Target, a DUF4242 domain-containing protein from an Actinomycetota bacterium: MGYYMLFQHSPGAASDTPLGIHVRKADVNALCVFSSGEAAATARDAAAPDYYMEAVTPDDVVSLAAIHGVDVVALDAYQAKPTTLVRTVDVVEALTS

Starting design, an 88-residue minibinder: SSEELEGSIYKLLEHYPDAEVEEEYENLSEEELLELFRKYGLSDKDFELFKKFNIKYVLIVRKEVNGEPKRFMYLLDEDGNQFILVIN

The site includes the target's strand from Thr83 to Arg87, the helical stretch from Asp90 to Leu95, the tail residues Thr96 and Ser97, and a patch around Lys25 and Ala26. The binder's fourth strand pairs with that target strand. All structures and binding effects here are computed, not measured.

## Design 1

Q: Say whether Tyr16Asp with Asn81Arg raises binding.

A: It doesn't; predicted binding is flat. Binder loop residue 16 loses its hydrogen bond to the backbone of target Ala94. On the fourth strand, Arg81 gains contact with target Leu85 but brings positive charge near target Lys25. The effects may offset each other, and the starting design remains the parent.

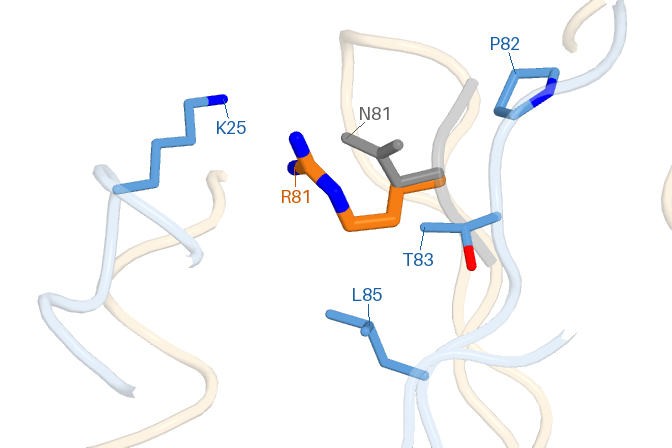
Asn81Arg near target Lys25, Pro82, Thr83 and Leu85, with the old side chain gray, the new one orange and target residues blue. Each close-up shows one of several predicted models, with close polar atoms joined by dashes; the text goes by what most predictions agree on, which may be fewer bonds.

## Design 2

Q: Could Phe50Tyr with Leu85Asn weaken the interaction with the target?

A: Yes, it likely weakens it. Binder Phe50, in the third helix, and Leu85, on the fourth strand, both rest against target Arg87. Tyr50 only grazes it, and Asn85 substitutes a hydrogen bond. This arginine may prefer nonpolar neighbors along its side chain.

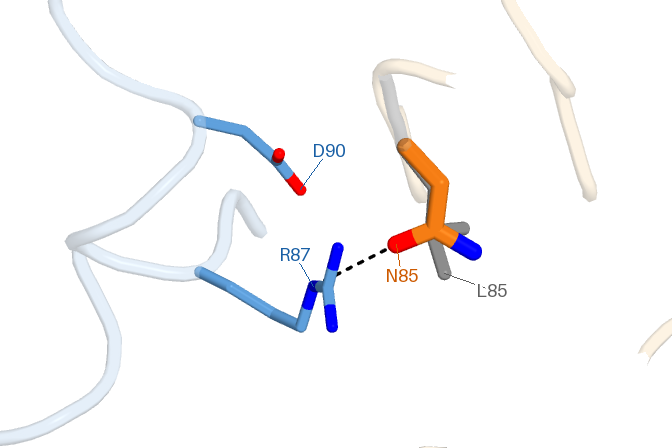
Leu85Asn beside target Arg87 and Asp90.

## Design 3

Q: If Leu42Ile and Ile84Ala were adopted, would they be worth keeping for binding purposes?

A: No, predicted binding declines. Binder loop residue 42 hardly reaches target Arg87 in either form. On the fourth strand, Ala84 keeps the backbone pairing with target Leu85 but loses isoleucine's packing against target Thr84, the likelier cause.

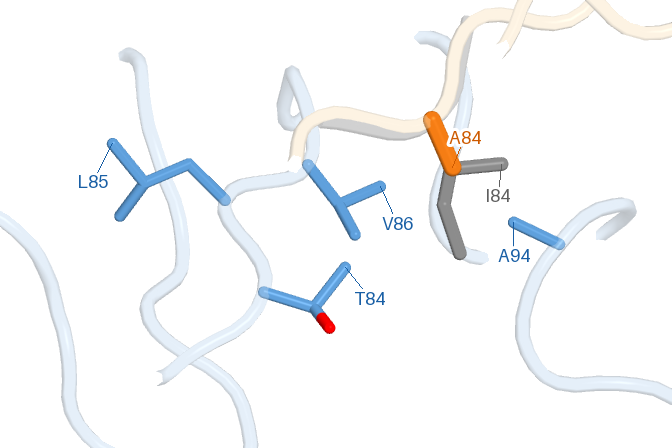
Ile84Ala with target Thr84, Leu85, Val86 and Ala94.

## Design 4

Q: Say we engineer Tyr16Gln and Ile84Leu into the binder. Gain, loss, or no real change in binding?

A: A predicted loss. Gln16 gives up the hydrogen bond to target Ala94, and Leu84, though as large as isoleucine, no longer lies against target Thr84. Design 1 loses the same hydrogen bond without a net cost, which points tentatively to position 84 and isoleucine's branched shape.

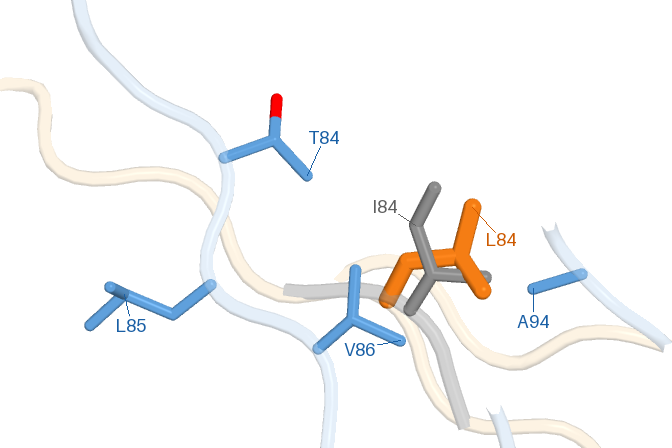
Ile84Leu with target Thr84, Leu85, Val86 and Ala94.

## Design 5

Q: Does Lys70Arg sacrifice binding strength?

A: No, modelled strength is preserved. On the binder's third strand, either residue lies along target Glu93 and forms a salt bridge with it, so a long, positive side chain seems sufficient. With no clear gain, the parent keeps Lys70.

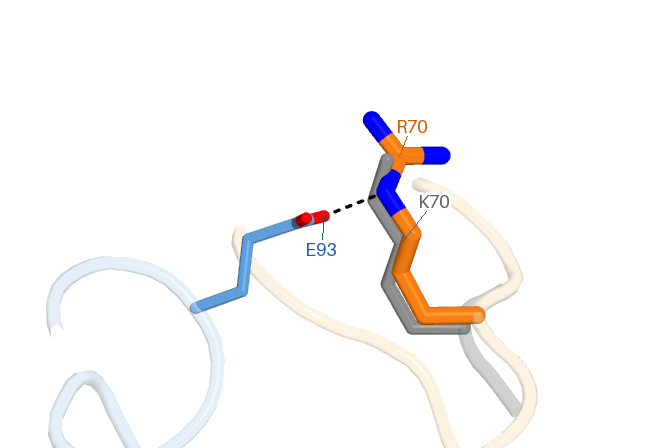
Lys70Arg beside target Glu93.

## Design 6

Q: Say whether Glu14Asp with Leu85Lys raises binding.

A: It doesn't; it sharply lowers predicted binding. No reliable bound structure emerges, so the new contacts are unknown. In the parent, Glu14 in the first helix has no lasting target contact, while Leu85 lies against target Arg87. A lysine there plausibly replaces nonpolar packing with charge repulsion.

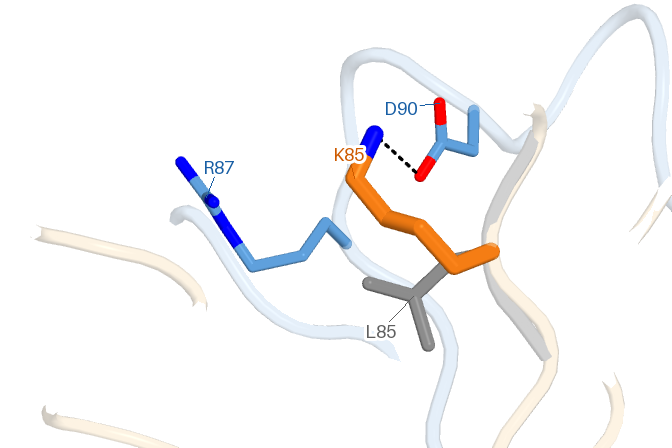
Leu85Lys with target Arg87 and Asp90.

## Design 7

Q: Could Val65Ser with Ile84Tyr weaken the interaction with the target?

A: Yes, it likely weakens it greatly. On the binder's second strand, the small, polar Ser65 loses valine's contact with target Thr96. Tyr84 keeps its backbone pairing but packs against target Ala94 instead of Thr84, while binder Tyr16 loses its hydrogen bond to Ala94. The ring may crowd this area, though either mutation could contribute.

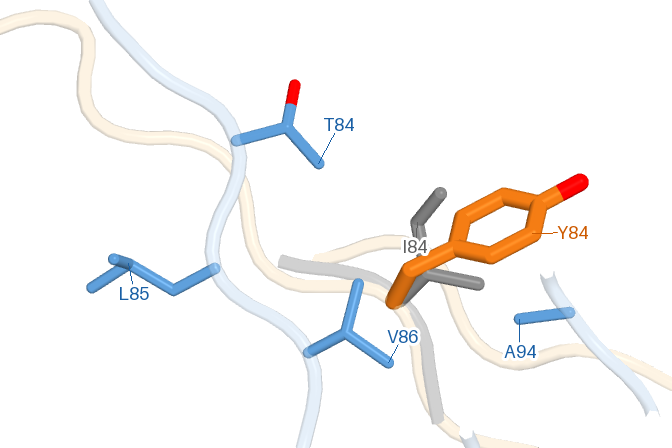
Ile84Tyr with target Thr84, Leu85, Val86 and Ala94.

## Design 8

Q: If Lys52Pro were adopted, would it be worth keeping for binding purposes?

A: Yes, predicted binding improves. Residue 52, in the binder's third helix, shifts its contact from target Ala26 to Lys25. Binder Leu49 now reaches target Val28 and Val72, and binder Tyr16 meets target Ser97. Proline removes a positive charge near Lys25 and may reposition the helix for better hydrophobic packing. This design becomes the parent.

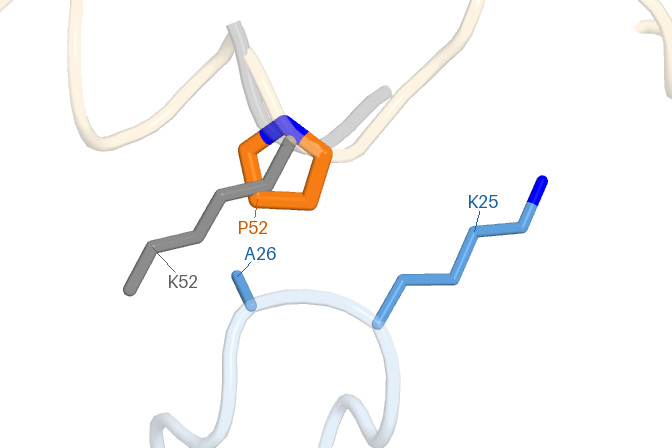
Lys52Pro beside target Lys25 and Ala26.

## Design 9

Q: Say we engineer Leu49Ile into the binder. Gain, loss, or no real change in binding?

A: A loss, by prediction. Leu49 extends from the third helix to target Val28 and Val72, whereas Ile49 only brushes target Ala26. Isoleucine branches closer to the backbone and apparently cannot fill the same hydrophobic spot.

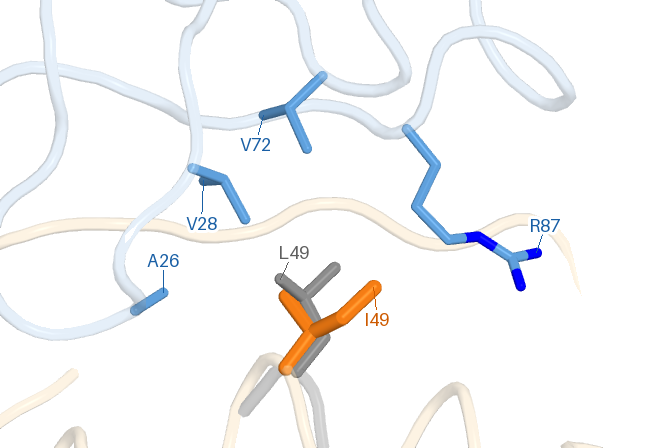
Leu49Ile with target Ala26, Val28, Val72 and Arg87.

## Design 10

Q: Do Asp46Ser and Phe72Ile sacrifice binding strength?

A: Yes, computed strength drops. In the third helix, Ser46 offers target Arg87 a neutral hydrogen bond in place of aspartate's salt bridge. On the third strand, Ile72 loses the contacts that the phenylalanine ring makes with target Glu93 and Ala94. Either loss could explain the decline.

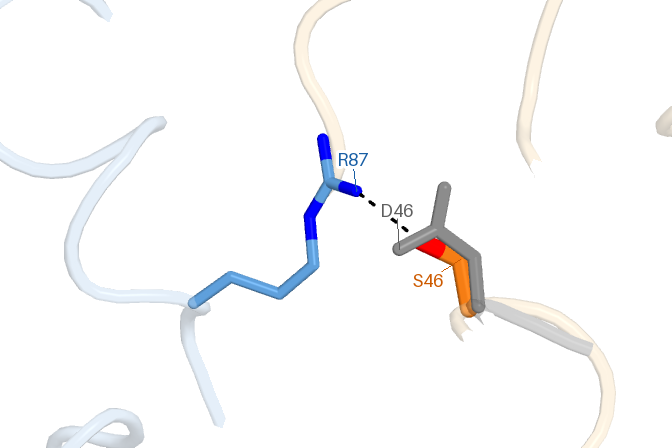
Asp46Ser beside target Arg87.

## Design 11

Q: Say whether Lys70Asn with Gly80Asn raises binding.

A: It doesn't; it lowers predicted binding. The shorter, neutral Asn70 hydrogen-bonds to target Glu93 but loses both the salt bridge and the packing. Binder residue 80, on the fourth strand, stays at the fringe of target Pro82. Since arginine is tolerated at 70, lost charge and length are a reasonable explanation, although replacing glycine could also strain the backbone.

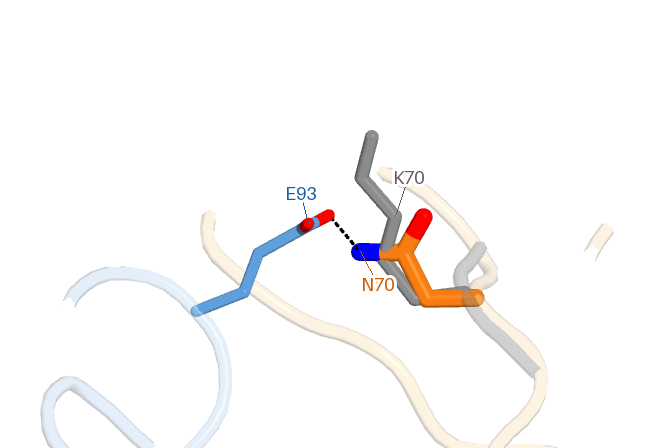
Lys70Asn beside target Glu93.

## Design 12

Q: Could His15Ile with Lys63Arg weaken the interaction with the target?

A: Unlikely; the pair should strengthen it. On the second strand, Lys63 has no stable target contact, but Arg63 hydrogen-bonds to the backbone of target Glu93, Ala94 and Thr96. Its guanidinium group suits the exposed carbonyls at a helix end. Binder Asn66 also gains a backbone bond with target Ser97, while Ile15, in the first helix, loses histidine's faint touch on that serine. Arginine looks like the main contributor, and both mutations enter the parent.

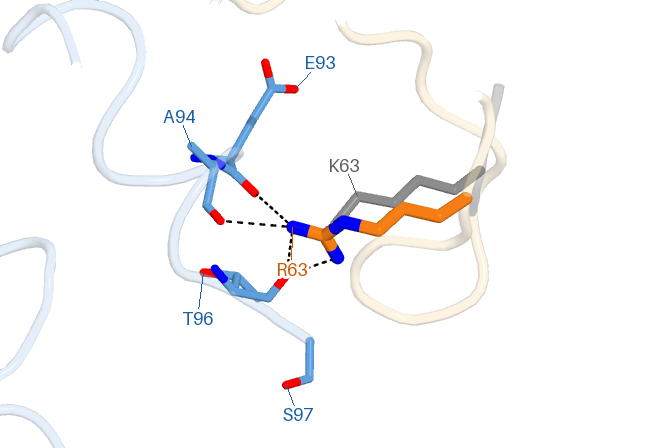
Lys63Arg with target Glu93, Ala94, Thr96 and Ser97.

## Design 13

Q: If Arg63Tyr were adopted, would it be worth keeping for binding purposes?

A: No, predicted binding declines steeply. Tyr63 only grazes target Glu93, and arginine's backbone hydrogen bonds vanish. Binder Val65, Asn66 and Phe72 also lose contacts with target Thr96, Ser97 and Glu93, respectively. This single mutation suggests that Arg63 anchors the target's tail and that a stiff ring cannot replace it.

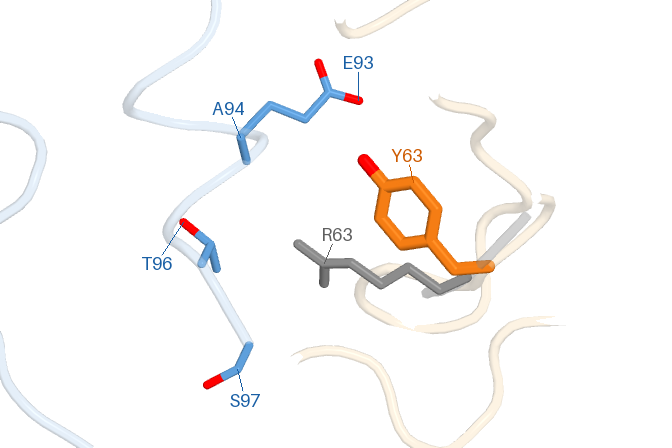
Arg63Tyr with target Glu93, Ala94, Thr96 and Ser97.

## Design 14

Q: Say we engineer Gln82Arg and Phe83Lys into the binder. Gain, loss, or no real change in binding?

A: A predicted gain. On the fourth strand, Arg82 retains the backbone pairing with target Thr83 and Leu85 and the packing against target Thr84. It drops glutamine's hydrogen bond to Thr84 but reaches target Pro82. Lys83 lies against target Leu85, as phenylalanine does. Binder Asn81 gains a hydrogen bond to the backbone of target Thr83, while binder Asn66 loses its bond to target Ser97. A closer fit along the paired strands may explain the gain, but neither mutation is tested alone. Both join the parent.

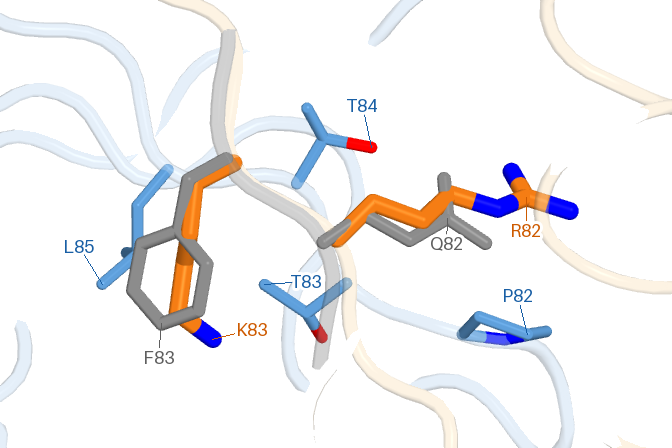
Gln82Arg and Phe83Lys with target Pro82, Thr83, Thr84 and Leu85.

## Design 15

Q: Do Glu6Ile and Tyr57Val sacrifice binding strength?

A: No, predicted strength holds about level. Neither binder position, 6 in the first helix or 57 on the second strand, makes a lasting target contact before or after. Small contact gains elsewhere bring no clear benefit, and the parent is unchanged.

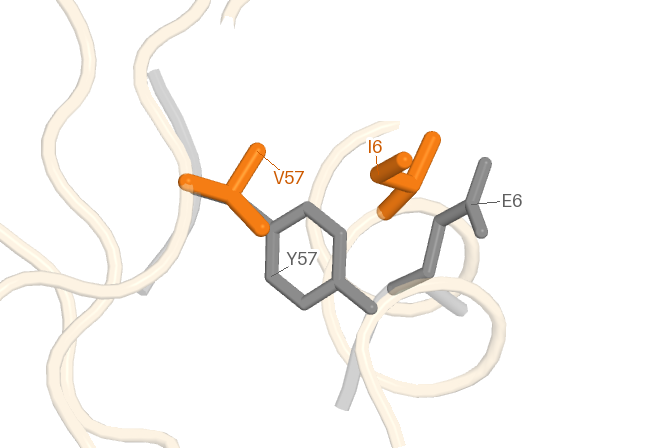
Glu6Ile and Tyr57Val, with no target residue close enough to draw.

## Design 16

Q: Say whether Leu49Ile with Asn54Asp raises binding.

A: It doesn't; modelled binding falls. Ile49 again loses target Val28 and Val72, and binder Arg82 slips off target Pro82. Binder loop residue 54 has no persistent target contact in either form. Because Leu49Ile alone lowers predicted binding in design 9, it is the probable cause here.

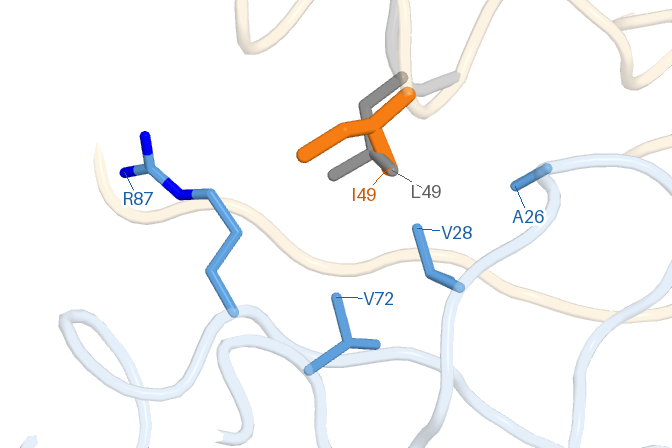
Leu49Ile with target Ala26, Val28, Val72 and Arg87.

## The best design

Design 14 is the best overall, with a confidently modelled interface and predicted binding far above the start. It carries His15Ile, Lys52Pro, Lys63Arg, Gln82Arg and Phe83Lys.

Its sequence: SSEELEGSIYKLLEIYPDAEVEEEYENLSEEELLELFRKYGLSDKDFELFKPFNIKYVLIVRREVNGEPKRFMYLLDEDGNRKILVIN

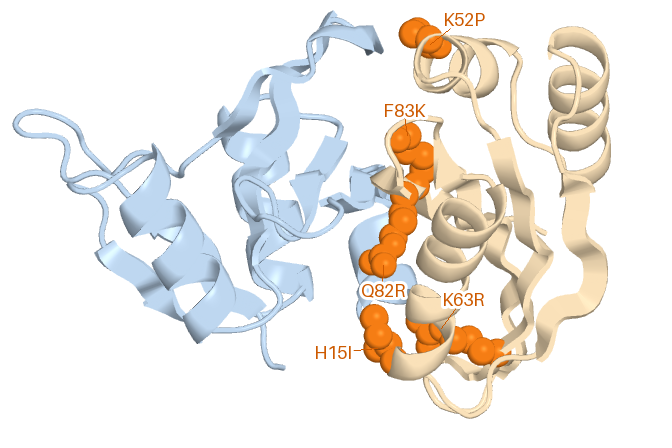
The final complex, with the target pale blue, the binder pale orange and the side chains that differ from the start as orange spheres.

## What this target wants

The predictions favor a binder strand paired with target Thr83 to Leu85, with long side chains at binder positions 82 and 83 and isoleucine at 84. Target Arg87 appears best served by binder Asp46 for charge and by Phe50 and Leu85 for nonpolar packing. In the third helix, the models favor Pro52 beside target Lys25 and Leu49 against target Val28 and Val72. Binder Phe53 packs nearby, and Glu78 and Asp79 form salt bridges with Lys25, though these three are never varied.

At the target's helix end and tail, the predictions favor binder Arg63 for backbone hydrogen bonds, lysine or arginine at 70 for target Glu93, and packing from binder Val65 and Phe72.

They argue most directly against isoleucine at binder position 49 and tyrosine at 63. Paired mutations also caution against replacing Ile84, putting a polar or positive residue at 85, and trading the salt bridges at 46 and 70 for neutral hydrogen bonds.